# Reviewing nanobody variants against PurQ

The starting design was a nanobody (VHH) modelled against PurQ, a subunit of phosphoribosylformylglycinamidine synthase from Mycobacterium leprae.

Target sequence: MNARIGVITFPGTLDDVDAARAARHVGAEAVSLWHADADLKGVDAVVVPGGFSYGDYLRAGAIARLSPIMTEVVDAVQRGMPVLGICNGFQVLCEAGLLPGALIRNVGLHFICRDVWLRVISTSTAWTSRFEPETDLLVSLKSGEGRYVASENVLDELDGEGRVVFRYHDNINGSLRDIAGISSANGRVVGMMPHPEHAIEVLTGPSDDGLGLFYSALDSVLAS

Starting nanobody: EVQVVESGGGLVQPGGSLRLSCAASGFSFEIIPNTMGWYRQAPGNQHERVAIINRRGNTYYPDSVKGRFTISRDNAKNTGYLQMNSLKSEDTAVYYCATELRDRGYYYQKYWGQGTQVTVSS

Structure prediction before any mutation:
Amino acid sequence: MNARIGVITFPGTLDDVDAARAARHVGAEAVSLWHADADLKGVDAVVVPGGFSYGDYLRAGAIARLSPIMTEVVDAVQRGMPVLGICNGFQVLCEAGLLPGALIRNVGLHFICRDVWLRVISTSTAWTSRFEPETDLLVSLKSGEGRYVASENVLDELDGEGRVVFRYHDNINGSLRDIAGISSANGRVVGMMPHPEHAIEVLTGPSDDGLGLFYSALDSVLAS
Amino acid sequence: EVQVVESGGGLVQPGGSLRLSCAASGFSFEIIPNTMGWYRQAPGNQHERVAIINRRGNTYYPDSVKGRFTISRDNAKNTGYLQMNSLKSEDTAVYYCATELRDRGYYYQKYWGQGTQVTVSS
């Protein structure tokens, strides 16, 4: 039975096509999930893509609170659903209370669009089991509000519980403790600011290093 | 089966240069996506990442070596290089080559060489 990966679509979403292509590339069925529907269509995992219009920071909060599909995602997380939030999708997960902290304007107050090196810190999440610790990934960073922040107590908790998943090699947006991605306590929900769905083919992206996340999700689904 | 072997280490005076080589076998740089890198470890310290380069030539250097060290690769020769210029005593370490590649099951793995000593001393 093939894994079915739901990709949420919002009005103005740009990266849902890339997330669907990544899912198909690793052999999963990509299932489109419209934000206004309250139906996950029996998917095994969910990707919350980014790529909303830049300057729509307030939309992530509205999506998190008001979108019927996000109510279903929150319920599914309670049942152990693997969920990946990318860029604005990471913001949505934070606003929905599925991940701690927030994403705010970059420290330089400029939109960043460049390829960045990450290293994998935690390999015990639903989305990172195919990597070794300290694996280097080259992925795209495209955001004006990609600076991860949280209180010192939350940051200590994230570090102490092994919930920092990715760190930047070069921290160009000012994210606290170089955090590029984090997980929920059980490792089933991951949020990250760089775009693994843009790193699935070397001809069209910075690398194919993003494939490891989607292959890891297949393992998590089949193990369940 | 996958192996990497470093060479080119030695004794050099401060301000001097060395070029390290990393010969890979058991896979092809041209065929298998990989990121190769150079790491160093001085006595009592942990490994320090000093340069990485992926198959397409994208690189990273930490501030401690940026501008002095240059990583490169020759995919046809299955060999990577580290050009080290303006060497300082604090660059004294064992230098390791490593490659990160995806195996047939799409598992990312890192393979390490045995290291080559670089000593910067008057």

All structures and binding effects described here came from computation rather than experiment. Numbering is sequential along each chain and follows no antibody scheme.

The binder's Thr35, Ile52, Asn54 and Tyr60 gathered around Trp117 on a target strand, and its framework Arg49 formed salt bridges with target Glu134 and Asp136. In CDR3, Glu100 lay against target Asp136, Arg102 paired with target Asp208, and Tyr106, Tyr107 and Tyr108 covered a target patch that included Arg130, Phe131 and Tyr215.

Each trial made replacements in the baseline, the best design up to that point, and was compared with it.

## 1. R55Y

R55Y in CDR2 was expected to enhance affinity and became the baseline. The arginine had no stable partner, whereas the tyrosine rested on target Val202 and hydrogen-bonded to target Asp208. A ring tipped with a hydroxyl probably suited this partly nonpolar, partly acidic loop.

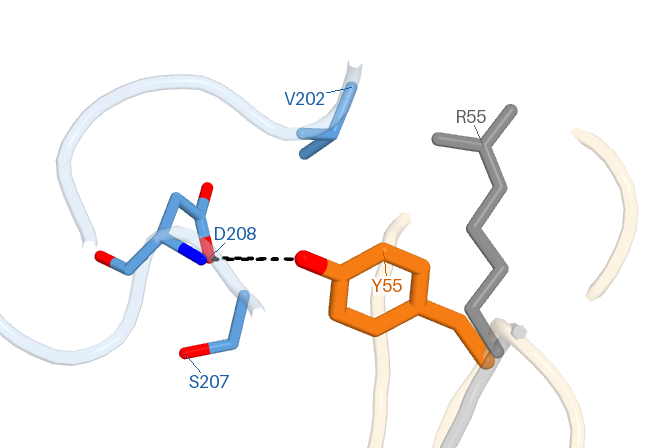
R55Y beside target Val202, Ser207 and Asp208, with the old side chain gray, the new one orange and target residues blue. Here and below, any dashes link polar atoms that lie close in one sampled model; the text follows the consensus of the predictions, so the two can differ.

## 2. R56S and Q109H

Together, R56S in CDR2 and Q109H in CDR3 were predicted to be harmless, but offered no advantage and were not kept. Binder Ser56 lost the arginine's hydrogen bond to the backbone of target Gly205. Binder His109 gained one to target Glu132, which the glutamine had only grazed, so loss and gain may have cancelled.

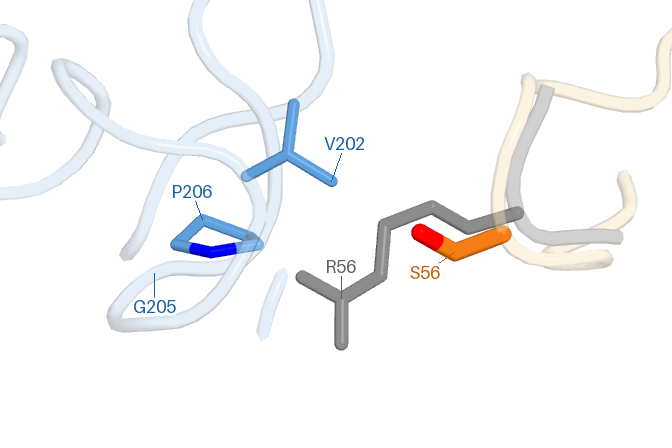
R56S with target Val202, Gly205 and Pro206.

## 3. N58S

The CDR2 replacement N58S left predicted affinity about the same, and the baseline stood. The asparagine had leaned on target Leu138, while the shorter serine only brushed that residue and target Trp117. Either that packing mattered little, or gains elsewhere, including a salt bridge from binder Lys110 to target Asp136, made up for it.

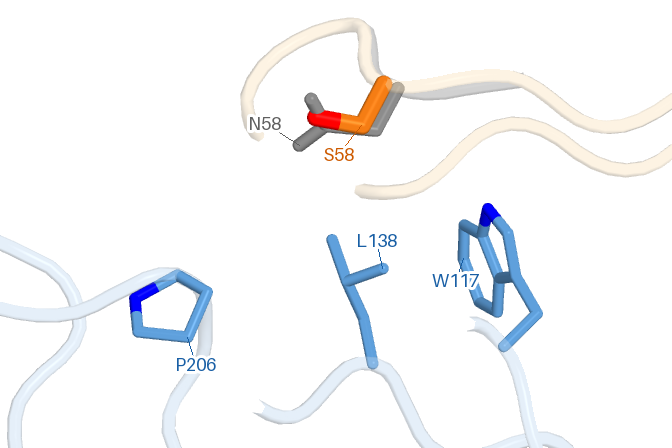
N58S with target Trp117, Leu138 and Pro206.

## 4. Y60Q and Y108F

Combining Y60Q in CDR2 with Y108F in CDR3 was expected to reduce affinity, and both were dropped. Binder Gln60 still met target Trp117 but no longer packed against target His169. Binder Phe108 lost the tyrosine's contacts with target Phe131 and Gly212, along with its backbone hydrogen bond to target Arg130. With both sites loosened, neither replacement could be blamed alone.

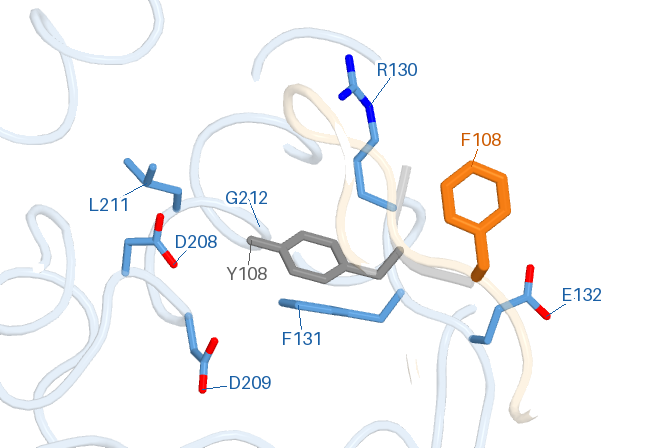
Y108F among target residues including Arg130, Phe131, Glu132 and Gly212.

## 5. E100Q and R102Q

The CDR3 pair E100Q and R102Q was predicted to be very harmful and was discarded. In the baseline, binder Glu100 hydrogen-bonded to the backbone of target Asp136 despite their like charges, and binder Arg102 formed a salt bridge with target Asp208. The variant could not be placed reliably. Losing the salt bridge was a plausible cause, though not one tested separately.

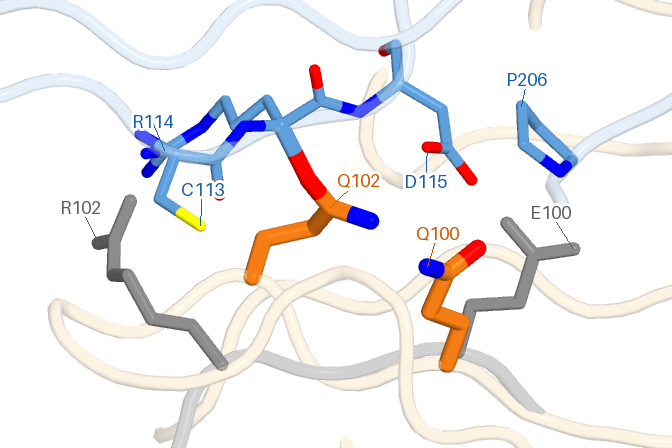
R102Q and E100Q near target Cys113, Arg114, Asp115 and Pro206, with the old binder laid onto the new pose.

## 6. N58W and Y108N

N58W in CDR2 with Y108N in CDR3 was expected to reduce affinity sharply, so neither was retained. Binder Trp58 added packing against target Trp117 to the existing Leu138 contact. Binder Asn108 touched target Phe131 and Thr135 but lost target Gly212, and the backbone bonds from binder positions 105 and 108 to target Arg130 disappeared. This suggested that the tyrosine helped seat CDR3, although the bulky tryptophan may also have carried a cost.

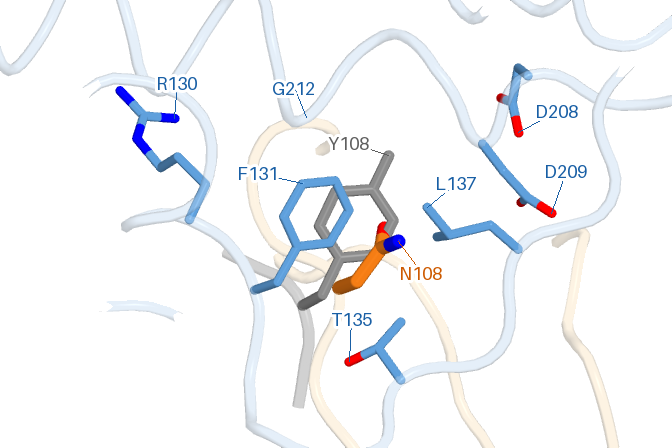
Y108N among target residues including Arg130, Phe131, Thr135 and Gly212.

## 7. Y55F and Y108W

Two aromatic replacements, Y55F in CDR2 and Y108W in CDR3, were predicted to be severely harmful together and were set aside. No dependable pose emerged. Phenylalanine lacked the hydroxyl that binder Tyr55 could offer target Asp208, and tryptophan may have fitted poorly where binder Tyr108 had met target Phe131 and Gly212.

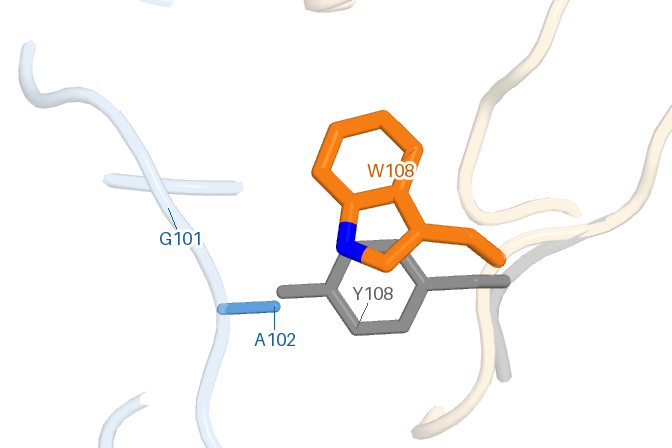
Y108W near target Gly101 and Ala102, with the old binder superimposed on the new pose.

## 8. Y55R and E100F

With Y55R in CDR2 and E100F in CDR3, expected affinity fell steeply, and the baseline was unchanged. The first removed the tyrosine that met target Val202 and Asp208, and the second put a large nonpolar ring at a position that had faced target Asp136. Either could have hurt, but the pose was too uncertain to show how.

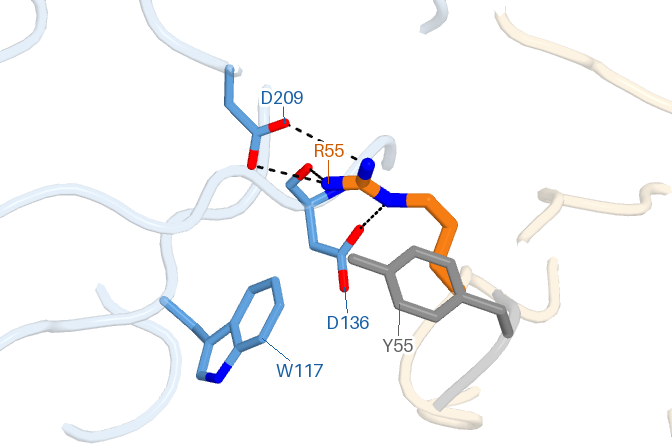
Y55R with target Trp117, Asp136 and Asp209, the old binder overlaid on the new pose.

## 9. N54F and Y106I

N54F in CDR2 plus Y106I in CDR3 was predicted to be very harmful and went no further. Binder Asn54 had rested against target Trp117, and binder Tyr106 against the target's helical Tyr215. Crowding at the first site and lost ring packing at the second were both possible, but there was no trustworthy pose to check.

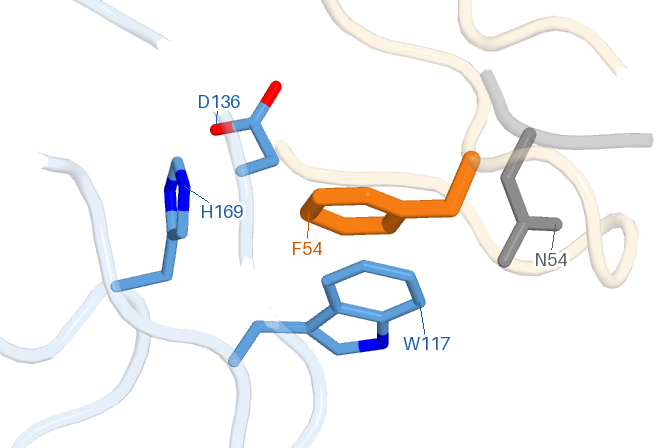
N54F with target Trp117, Asp136 and His169, the old binder laid onto the new pose.

## 10. N58S and Y106F

Pairing N58S in CDR2 with Y106F in CDR3 was predicted to be harmful, though with some doubt, and the baseline stayed. Binder Ser58 again had only slight contact with target Leu138, while binder Phe106 preserved the packing against target Tyr215. Since N58S alone had been neutral, suspicion fell on the missing hydroxyl, but the contacts gave no clear explanation.

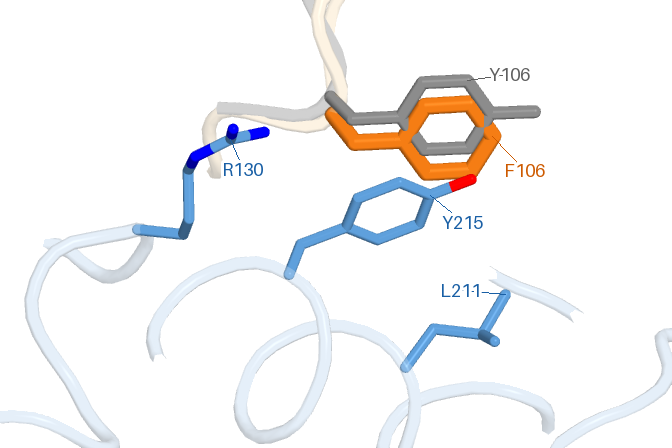
Y106F with target Arg130, Leu211 and Tyr215.

## 11. I52N and Y60R

I52N and Y60R, both in CDR2, were expected to reduce affinity greatly and were rejected. Both original side chains had packed against target Trp117, with the isoleucine also meeting target Asp136 and the tyrosine target His169. The variant's placement was unreliable, perhaps because polar and charged groups made a poorer cover for the tryptophan ring.

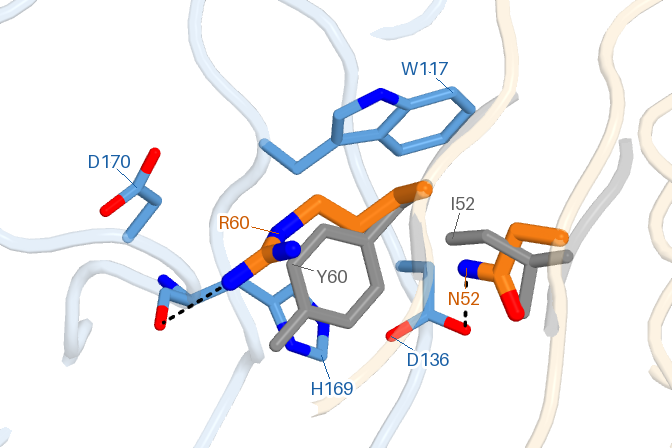
Y60R and I52N with target Trp117, Asp136, His169 and Asp170.

## 12. Y60N and Q109H

Y60N in CDR2 alongside Q109H in CDR3 was predicted to be highly harmful, leaving the baseline in place. The model settled on no convincing pose. Binder Gln109 had scarcely reached target Glu132, and histidine had been tolerated there in trial 2. The likelier cause was removal of the binder's Tyr60 ring from target Trp117 and His169.

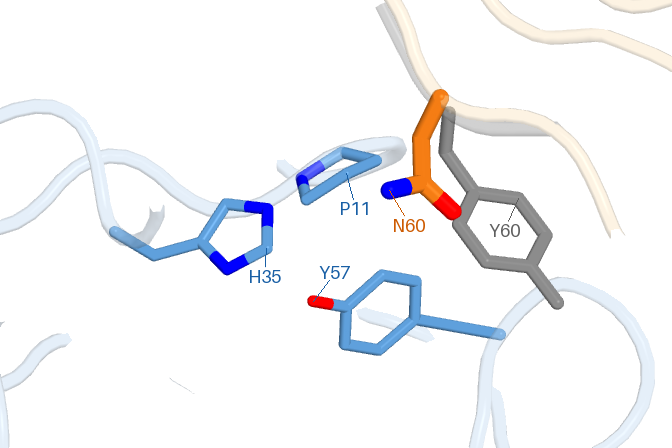
Y60N near target Pro11, His35 and Tyr57, with the old binder superimposed on the new pose.

## 13. E100Q and Q109S

The CDR3 replacements E100Q and Q109S were expected to enhance affinity, and both entered the baseline. Binder Gln100 kept the hydrogen bond to the backbone of target Asp136, shed the like charge and added packing against target Thr135. Binder Lys110 also gained a salt bridge to that aspartate. Binder Ser109, like the glutamine before it, only skimmed target Glu132.

Relief of charge repulsion was the most plausible explanation, although neither replacement was tested alone. The result also pointed to R102Q as the likely liability in trial 5.

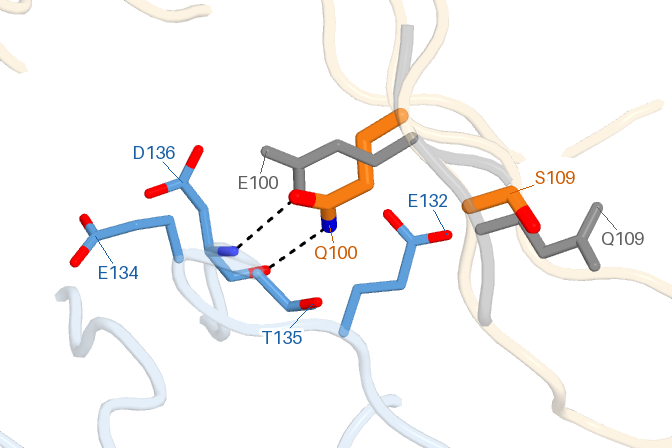
E100Q and Q109S with target Glu132, Glu134, Thr135 and Asp136.

## 14. M36I and R56L

M36I in CDR1 with R56L in CDR2 was predicted to be harmless but no better, and was not adopted. Binder position 36 had no lasting target contact in either form. Binder Leu56 kept the packing against target Val202 but gave up the arginine's hydrogen bonds to the target backbone at Val202 and Gly205, suggesting that they were dispensable.

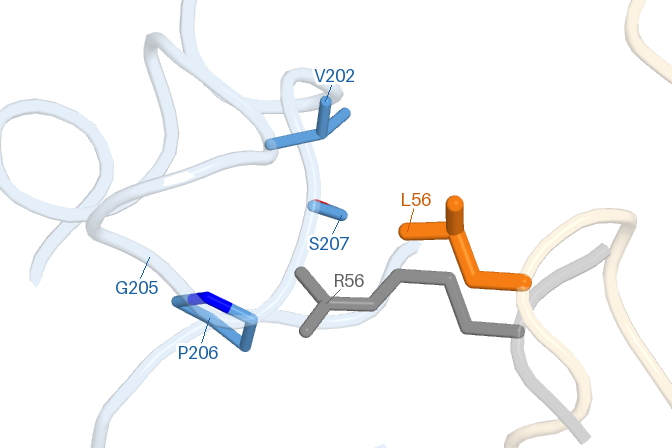
R56L with target Val202, Gly205, Pro206 and Ser207.

## 15. M36I

On its own, M36I made no appreciable difference to expected affinity and was left out. Neither side chain engaged the target steadily from this CDR1 position. That implied R56L had also been roughly neutral in the previous trial.

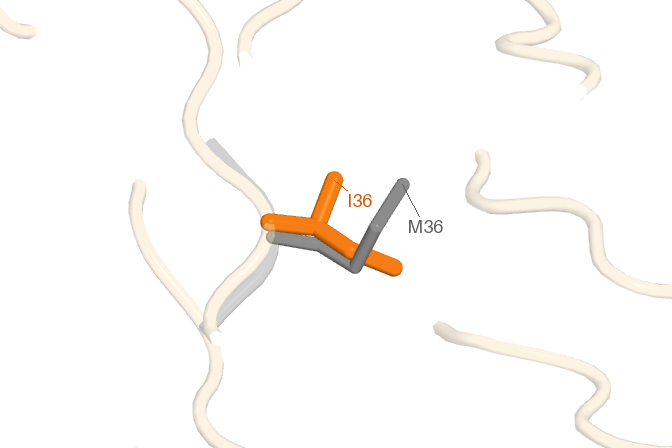
M36I, with no target residue close enough to be drawn.

## 16. N58S and Y107F

N58S in CDR2 and Y107F in CDR3 were predicted to be harmless, without displacing the baseline. Binder Ser58 loosened the contact with target Leu138, and binder Phe107 lay against target Arg130 as the tyrosine had. The ring seemed sufficient there, even though its binder neighbours Tyr106 and Tyr108 lost hydrogen bonds to target Asp208 and Asp209.

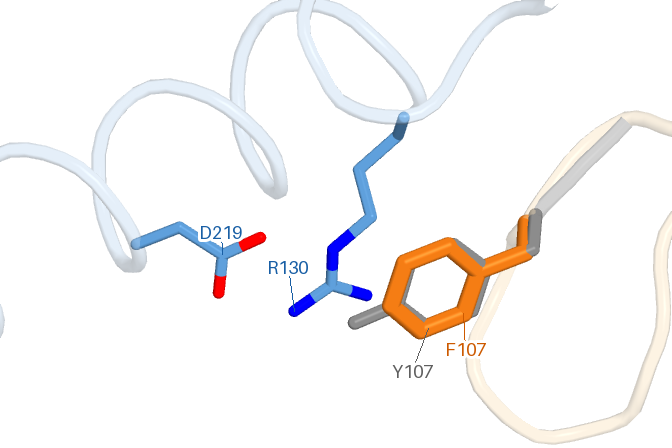
Y107F with target Arg130 and Asp219.

## 17. N34T and N58S

N34T in CDR1 combined with N58S in CDR2 was predicted to be slightly helpful, and the pair was carried forward. Binder position 34 had no consistent target partner before or after, and binder Ser58 only grazed target Trp117 and Leu138. Binder Arg56 gained a hydrogen bond to the backbone of target Leu203, but contacts at the replaced positions did not explain the small gain.

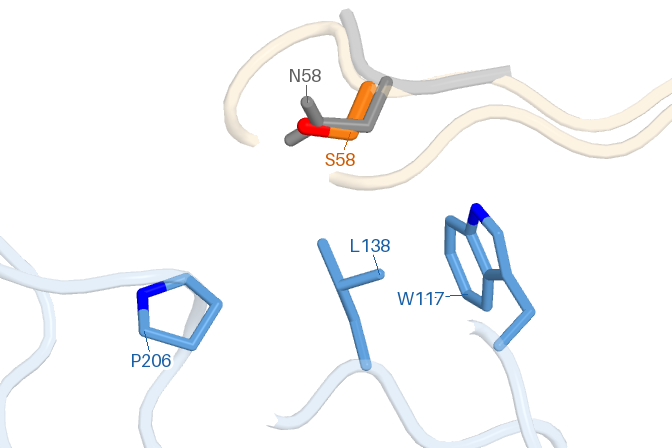
N58S beside target Trp117, Leu138 and Pro206.

## 18. Q100G

Q100G in CDR3 was expected to reduce affinity drastically and was not kept. Glycine removed the side chain that had packed against target Thr135 and Asp136 and bonded to the latter's backbone, and no reliable pose remained. Being uncharged was evidently not enough: the position probably needed those contacts, or a less flexible backbone than glycine gave.

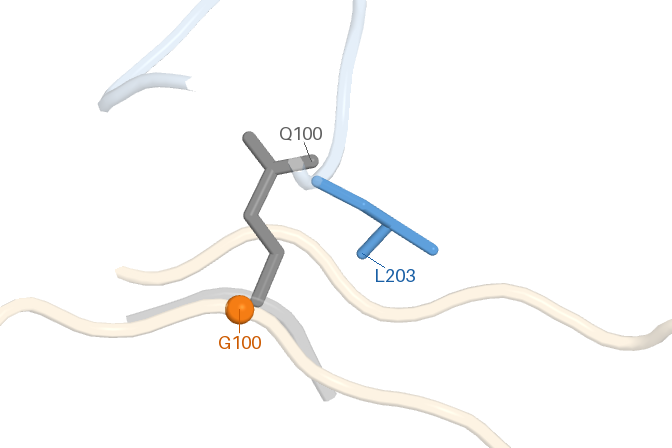
Q100G near target Leu203, with the old binder overlaid on the new pose.

## The final design and what the target favored

The best design came from trial 17 and carried N34T, R55Y, N58S, E100Q and Q109S. It was predicted to bind far better than the start, with a confidently modelled interface.

Final nanobody: EVQVVESGGGLVQPGGSLRLSCAASGFSFEIIPTTMGWYRQAPGNQHERVAIINYRGSTYYPDSVKGRFTISRDNAKNTGYLQMNSLKSEDTAVYYCATQLRDRGYYYSKYWGQGTQVTVSS

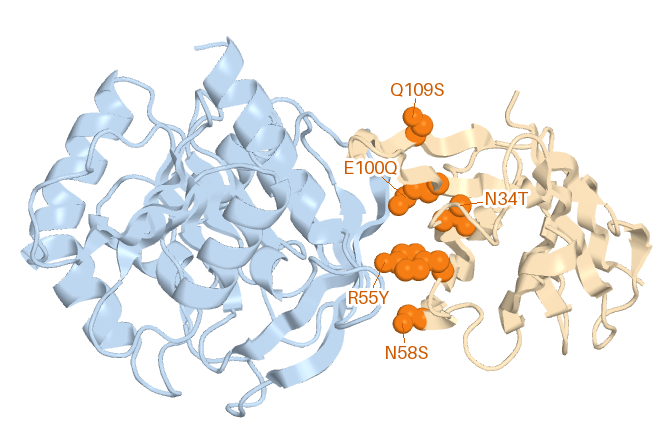
The whole final complex, with the target pale blue, the binder pale orange and side chains that differ from the start as orange spheres.

The predictions favored a binder that covered target Trp117 with Thr35, Ile52, Asn54 and Tyr60, while holding Tyr108 against target Arg130 and Phe131. Every variant that replaced binder Ile52, Asn54, Tyr60 or Tyr108 fared worse, even with another aromatic at 108, though each also carried a second replacement.

At the target's acidic sites, the predictions preferred hydrogen-bond donors and positive charges. Target Asp136 was best served by a neutral glutamine at binder position 100, supported by binder Tyr39, Arg49 and Lys110. Target Asp208 was met by the binder's Tyr55, Tyr106 and Arg102.

Binder positions 34, 36, 56, 107 and 109 appeared more tolerant, and serine sufficed at 58. The predictions argued against an acid, a glycine or probably a bulky ring at binder position 100, against losing the charge at 102 or the hydroxyls at 55 and 106, and against trading the nonpolar packing around target Trp117 for polar side chains.